# Shaping a Nanobody Interface with D,D-Heptose 1,7-Bisphosphate Phosphatase

The target, a bacterial D,D-heptose 1,7-bisphosphate phosphatase: MENQAGFGGLNIMKNEKNKCVFLDRDGVLIKDVSYLKNPDDIFILPGTIDALKYFKINGFLLIIVTNQAGIAKGFFNMDDLAAVNGRLLKIYESVGIAIDDLYFCPHHENGIVEPYNIKCACRKPNTEMIMNGVRKFGIDVGKSFMVGDKDSDIILAKNSGLSSFYVRNSMYEHDESIIPDFYVRDLKEVSQIIANLV

The starting nanobody: QVQLQESGGGLVQPGGSLRLSCAASGFTFSVSEMYWVRQAPEKGLEWVSVITHNEGITYYADSVKGRFTVSRDNAKNTLYLQMNSLKPEDAAQYYCAKENEGLSGSIKLVRGQGTQVTVSS

Computed backbone of the complex, before any changes:
Amino acid sequence: MENQAGFGGLNIMKNEKNKCVFLDRDGVLIKDVSYLKNPDDIFILPGTIDALKYFKINGFLLIIVTNQAGIAKGFFNMDDLAAVNGRLLKIYESVGIAIDDLYFCPHHENGIVEPYNIKCACRKPNTEMIMNGVRKFGIDVGKSFMVGDKDSDIILAKNSGLSSFYVRNSMYEHDESIIPDFYVRDLKEVSQIIANLV
Amino acid sequence: QVQLQESGGGLVQPGGSLRLSCAASGFTFSVSEMYWVRQAPEKGLEWVSVITHNEGITYYADSVKGRFTVSRDNAKNTLYLQMNSLKPEDAAQYYCAKENEGLSGSIKLVRGQGTQVTVSS
């Protein structure tokens, strides 16, 4: 009681929190070509630009969370990853989309490149990348989503308290006992489903 | 359960060639990324090559690039390694491998018993 009066009348909204769409990069935003190294090989998946614009207009933060084991495996380096991610962010900027943040995990315990050949807390389905975004932006996980195309993205969402969208593709095996909140074909369907949840 | 069985190893002179095979079962081979790895005496496990699933994109360690060719036959569930211009430093036990990722994010490298490649004059 006394401490609230001591704050000089400042009323910080304690339960005001942001909503977010957490996004895998490969297979969700861009074509998954396995170990993408060259920025010229970026292919923006159809419907994703419109979906991202919809999320921004409707007040969602956009945060990319991506496993990049190619660094630990020696298929590409940190400069290669920075070039690819930088090009992707510039493409989005050129069409009016501001990605709020991007987290990546360069680690893989079966890798060959020090210091990345370790077991870590950031590789999905571990929650470190999500929790970094949640803490940095004050995200309400109950109003927020994870969109991915792998079972690890579904498990990540469950471990983080996020609702999950699983993008079906033939590239990865799916364990049918690992159940997402929604099955979708692409990010366009994600935006359509979110539009109908209100 | 993942099962991998390598074959085709043997003794070859420097400059010679061998073709290794790996028979796979117990998983959906056609959508799996497959690896060749090797282990020489007193050395750790060395990555040799990877082939991605349906498009067959390949990567090679620098030490074998231009000499080794990885391929797959999804209809036969078989992975191959064509090894040309063999050098003494290529002598090793060769394994094909698949990564299995557990629910906690732990990654297990599953490999067969291997096949021995010996290069000597």

The site consists mostly of loops. The nanobody's CDR1 meets target Tyr35, Lys73 and Glu173, while CDR2 lies against target Ser34, Tyr35, Phe75 and Met171. CDR3 reaches target Lys73, His108, Glu109, Arg123 and Ile178.

All structures and outcomes here are computed, and none rests on a binding measurement. Numbering is sequential along each chain, and residues belong to the binder unless assigned to the target. Each design is compared with the template, the best design so far.

## The CDR1 edge

Design 1 changes Val31 to Lys, and predicted affinity is higher. Valine touches only target Glu173, whereas lysine lies along the target loop from Ser170 to Glu173. Its longer reach probably helps, and its charge may suit the nearby glutamate, although no salt bridge appears. Lys31 enters the template.

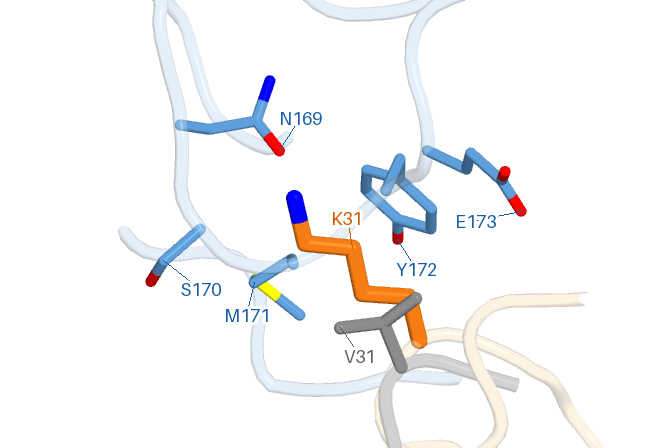
Val31 to Lys beside target Ser170 to Glu173, with the old side chain in gray, the new one in orange and target residues in blue. Dashes in these pictures mark polar contacts in a single prediction; only those that persist from model to model count as bonds in the text.

## CDR3 and the charged contacts

Design 2 combines Glu101 to Gln with Ile107 to Lys and underperforms badly in silico. In the template, Glu101 forms a salt bridge with target Arg123, while Ile107 rests against target His108 and Glu109, with a backbone hydrogen bond to the latter. The variant cannot be placed reliably on the target. Losing the negative charge is a plausible cause, but either edit could be responsible.

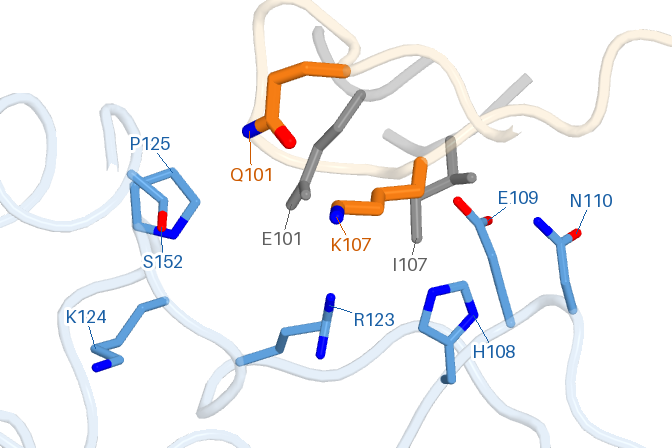
Glu101 to Gln and Ile107 to Lys near target His108, Glu109 and Arg123.

Design 3, Glu99 to Tyr, is computed to be strongly unfavorable. Glu99 pairs with target Lys73 and hydrogen-bonds to target His108 and Asn110. No dependable pose emerges with tyrosine, which is neutral and perhaps too bulky for this polar cluster.

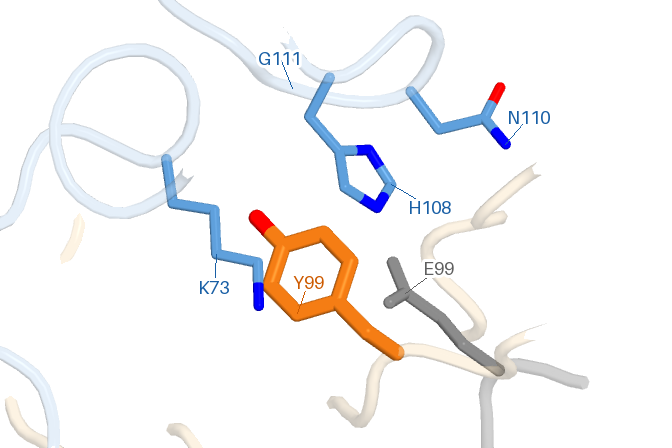
Glu99 to Tyr among target Lys73, His108 and Asn110.

Design 4 changes Lys31 to Leu and Glu101 to Leu, and predicted affinity is much lower. The edits replace the side chain lying along target Ser170 to Glu173 and remove the charge facing target Arg123. The resulting pose is too uncertain to show what either leucine does.

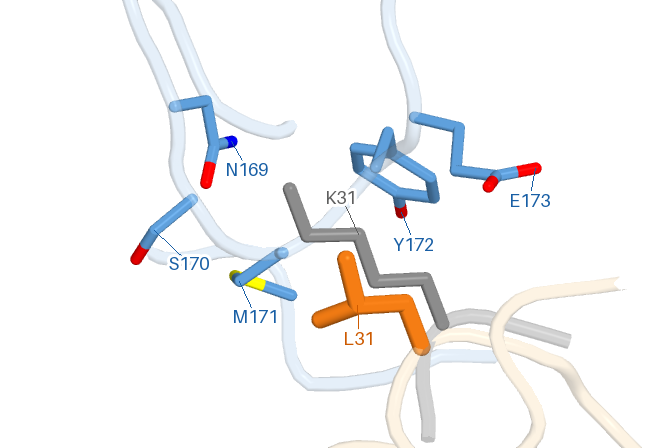
Lys31 to Leu beside target Ser170, Met171, Tyr172 and Glu173.

Design 5 makes the Glu101 to Leu edit alone, and it is expected to hurt severely. Leucine cannot form a salt bridge with target Arg123, and again no convincing complex results. This edit suffices for a large loss, so the effect of Leu31 in the previous design remains unknown.

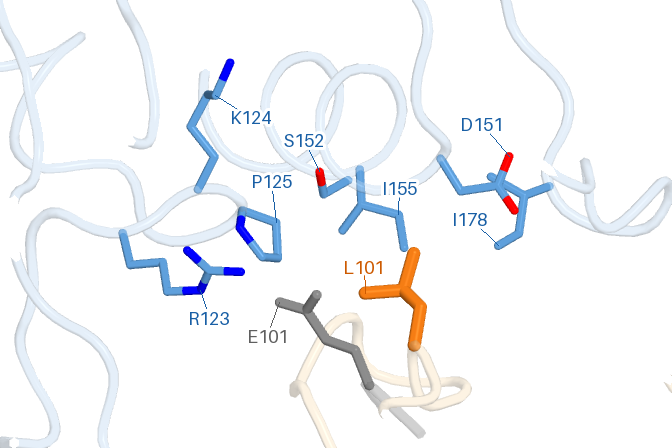
Glu101 to Leu near target Arg123, Ser152 and Ile155.

## Around target Lys73

In design 6, Tyr35 to Phe accompanies Ser106 to Phe, and the modelled interface deteriorates. Without its hydroxyl, binder residue 35 loses its hydrogen bond to target Lys73. Phe106 only grazes target Glu109 and Lys119, adding little over serine.

Elsewhere, Trp47, Val50 and Ile57 gain packing, but Glu33 loses a salt bridge to target Lys73, and Lys31 loses touch with target Met171 and Tyr172. Weaker polar bonding around target Lys73 may explain the result, though neither edit is tested alone.

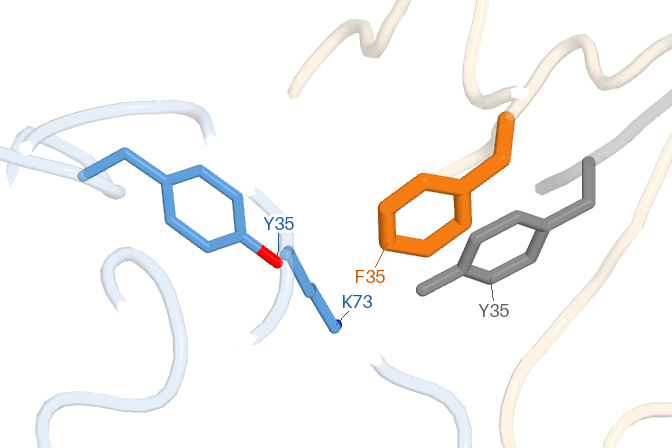
Binder Tyr35 to Phe beside target Tyr35 and Lys73.

## CDR2 between two target loops

Design 7 changes Asn54 to Ile, and the modelled interface improves. Asparagine makes no lasting contact, whereas isoleucine fits against target Asp32 and Val33 on one loop and target Met171 and Tyr172 on another. Burying a branched hydrocarbon between them probably accounts for the gain. Leu103 also picks up contact with target Ile155. The template now carries Lys31 and Ile54.

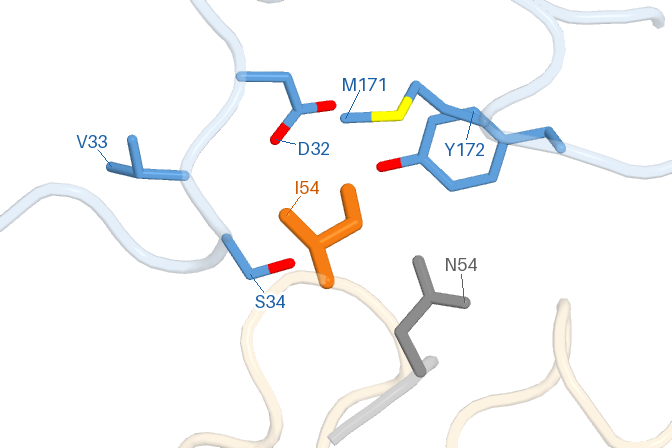
Asn54 to Ile among target Asp32, Val33, Met171 and Tyr172, with the old binder laid onto the new pose.

## The polar cluster at position 99

Design 8, Glu99 to Asp, underperforms in silico. Aspartate keeps the salt bridge to target Lys73 and the hydrogen bonds to target His108 and Asn110, so the contacts do not explain the loss. The shorter side chain may reach these partners with poorer geometry.

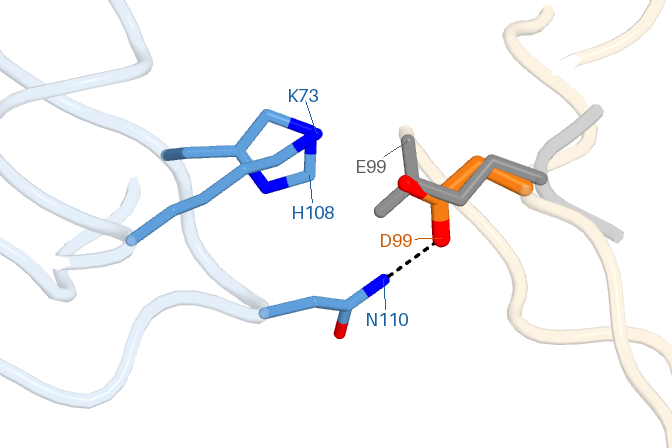
Glu99 to Asp with target Lys73, His108 and Asn110.

## The CDR2 face and its neighbors

Design 9 pairs Thr52 to Ser with Ile54 to Asn, and predicted affinity is lower. Thr52 sits against target Ser34 and Tyr35, and Ile54 spans the two target loops, but neither replacement holds a steady contact. The loss at 54 agrees with design 7, leaving the separate value of threonine's methyl group unresolved.

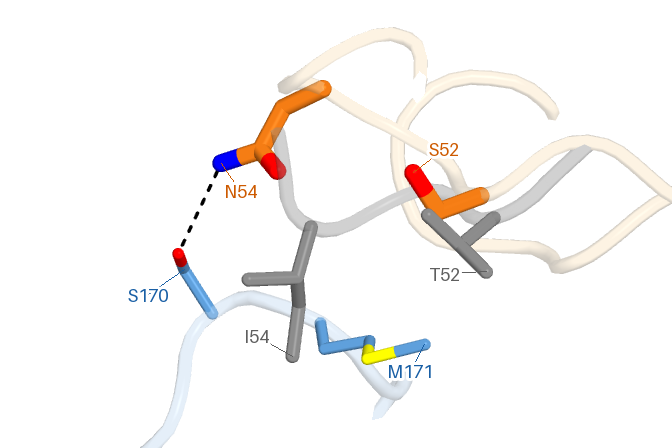
Thr52 to Ser and Ile54 to Asn with target Ser170 and Met171, the old binder superimposed on the new pose.

Design 10, with Lys31 to Asn and Ile54 to Ala, is computed to be highly unfavorable. In the template both residues touch target Tyr172, with Lys31 also reaching target Glu173 and Ile54 crossing to target Val33. The variant has no trustworthy pose. Shortening both side chains may remove too much packing from this side of the site.

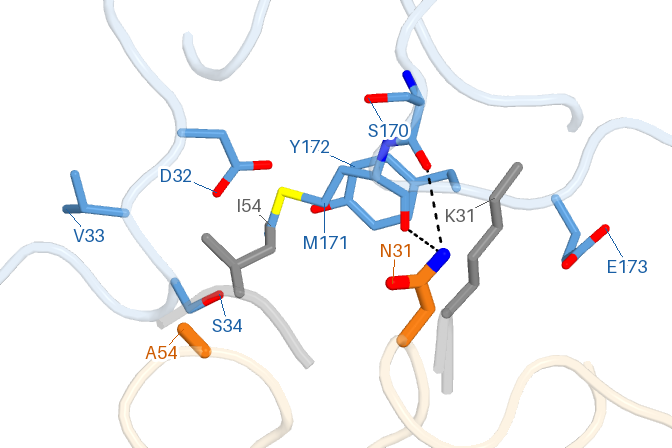
Lys31 to Asn and Ile54 to Ala near target Val33, Met171, Tyr172 and Glu173.

Design 11 changes Val50 to Leu and Tyr59 to Met, a combination expected to hurt. Both positions still meet target Phe75, but Met59 lacks the tyrosine's contact with target Tyr35. A broad ring may span these two aromatic residues better, although the larger Leu50 could also contribute.

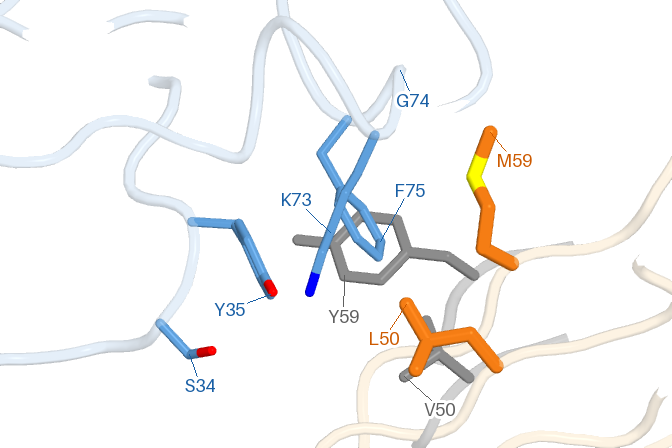
Val50 to Leu and Tyr59 to Met beside target Tyr35 and Phe75.

## Contacts across the three CDRs

Design 12 introduces Thr28 to Lys and Glu101 to Trp, and the modelled interface deteriorates sharply. Lys28 still touches target Glu173 but lacks threonine's hydrogen bond. Trp101 leans on target Ser152 in place of the salt bridge to target Arg123. Every design lacking Glu101 fares far worse, suggesting that packing cannot replace its charge.

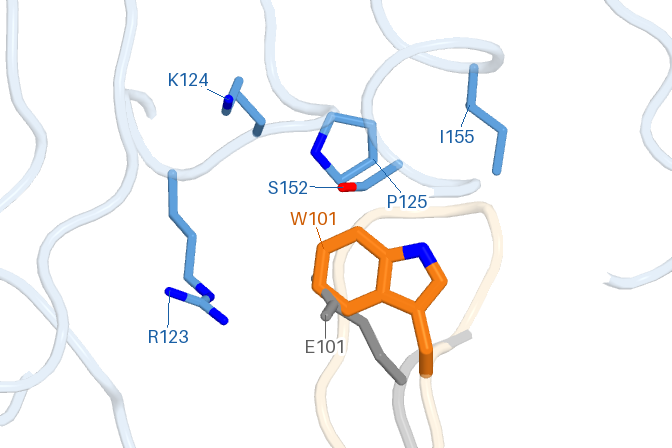
Glu101 to Trp near target Arg123 and Ser152.

Design 13, Ile54 to Pro, is computed to be unfavorable. Proline retains contact with target Met171 but loses target Asp32, Val33 and Tyr172. Its compact ring apparently cannot span both loops, and it may also constrain the CDR2 backbone.

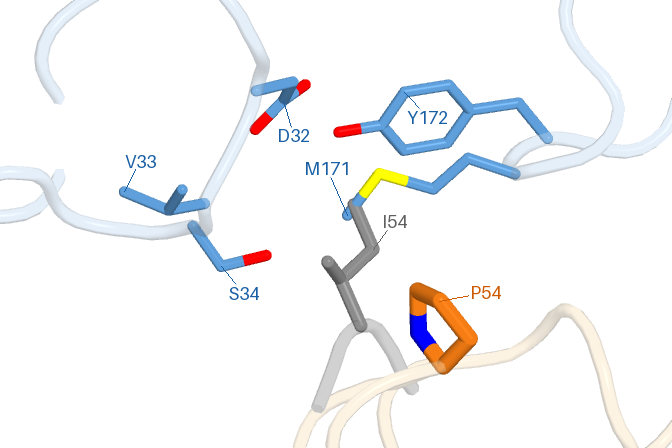
Ile54 to Pro with target Asp32, Val33, Met171 and Tyr172.

Design 14 combines Thr28 to Lys, Glu33 to Ser and Glu99 to Lys, and predicted affinity is far lower. In the template, Thr28 hydrogen-bonds to target Glu173, Glu33 does so to target Tyr35, and both glutamates pair with target Lys73. The variant cannot be positioned with confidence. Removing both acids and adding a positive charge near that lysine is a likely cause, but the individual effects cannot be separated.

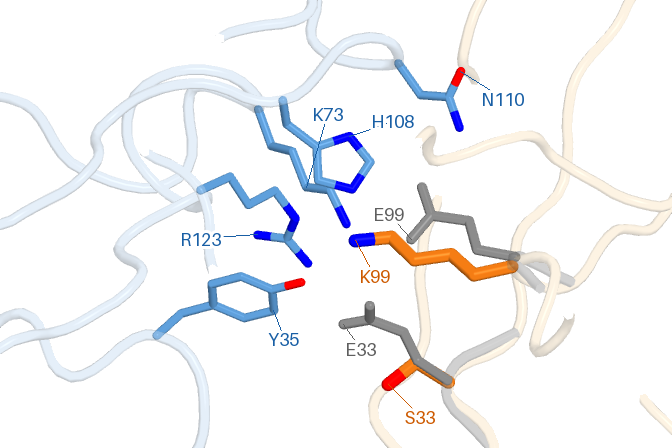
Glu33 to Ser and Glu99 to Lys near target Tyr35, Lys73 and His108, with the variant laid onto the template's pose.

## The CDR2 and CDR3 margins

Design 15 changes Glu55 to Leu and Ser104 to Asp, and it outperforms the template in silico. Glu55 merely brushes target Lys31 and Val33, while leucine settles against that valine. Position 104 remains in marginal contact with target Pro125 and Asn126, and Leu103 loses its contact with target Ile155. The new hydrophobic pairing is a plausible explanation, though neither edit is isolated. Both are carried forward.

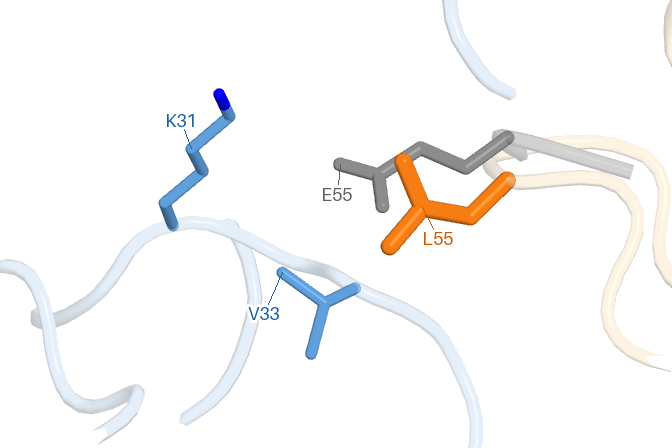
Glu55 to Leu beside target Lys31 and Val33.

Design 16 brings together Ile57 to Lys, Asn100 to Asp and Ile107 to Thr, and the set is expected to help. Ile57 hardly reaches target Val33 and Ser34, whereas lysine hydrogen-bonds to their backbone. Position 100 has no steady target contact before or after. Thr107 preserves the packing against target His108 and Glu109 and the backbone hydrogen bond, while Glu99 loses its hydrogen bond to target His108. The bonds from Lys57 may drive the gain, but the result belongs to all three edits, which are kept.

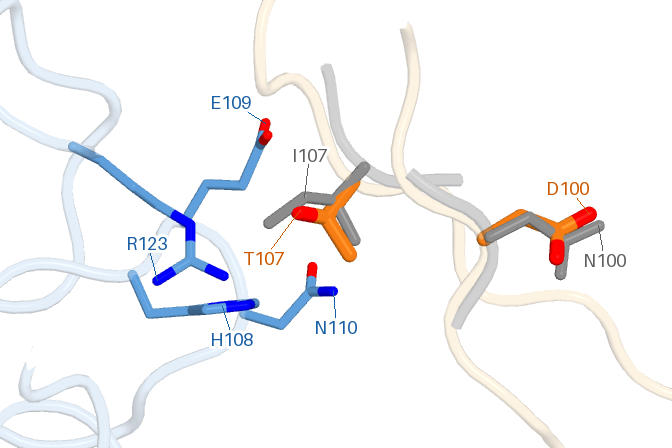
Ile107 to Thr and Asn100 to Asp near target His108, Glu109, Asn110 and Arg123.

## The whole interface

Design 16 is the best overall, with much higher predicted affinity than the start. It carries Lys31, Ile54, Leu55, Lys57, Asp100, Asp104 and Thr107.

Its sequence: QVQLQESGGGLVQPGGSLRLSCAASGFTFSKSEMYWVRQAPEKGLEWVSVITHILGKTYYADSVKGRFTVSRDNAKNTLYLQMNSLKPEDAAQYYCAKEDEGLDGSTKLVRGQGTQVTVSS

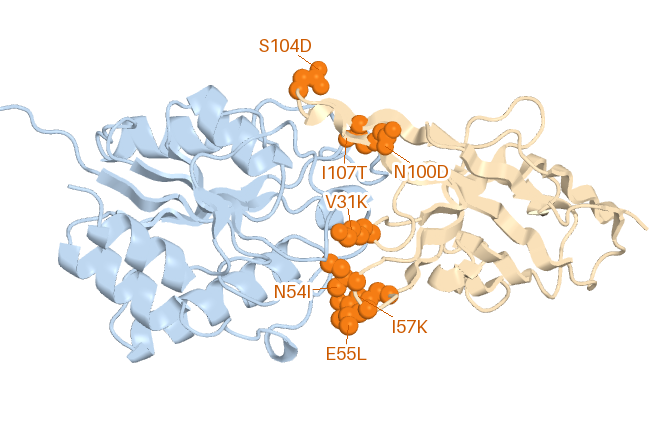
The final complex, with the target in pale blue, the binder in pale orange and side chains that differ from the start as orange spheres.

The predictions favor a binder that meets the target's positive charges with acids: Glu101 for target Arg123, and Glu99 for target Lys73, supported by Glu33 and the hydroxyl of binder Tyr35. At 99, glutamate is preferred even over aspartate.

Around these anchors, they favor a long side chain such as lysine at 31 and a branched hydrophobic one such as isoleucine at 54. Combined edits give less direct support for Thr52, Leu55, a hydrogen-bond donor at 57 and an aromatic ring at 59. Position 107 makes the same contacts with isoleucine or threonine.

The changes to avoid, on these predictions, are removing the negative charge at 99 or 101, stripping polar partners from target Lys73, and giving position 54 a side chain too small or too polar to pack between the two target loops.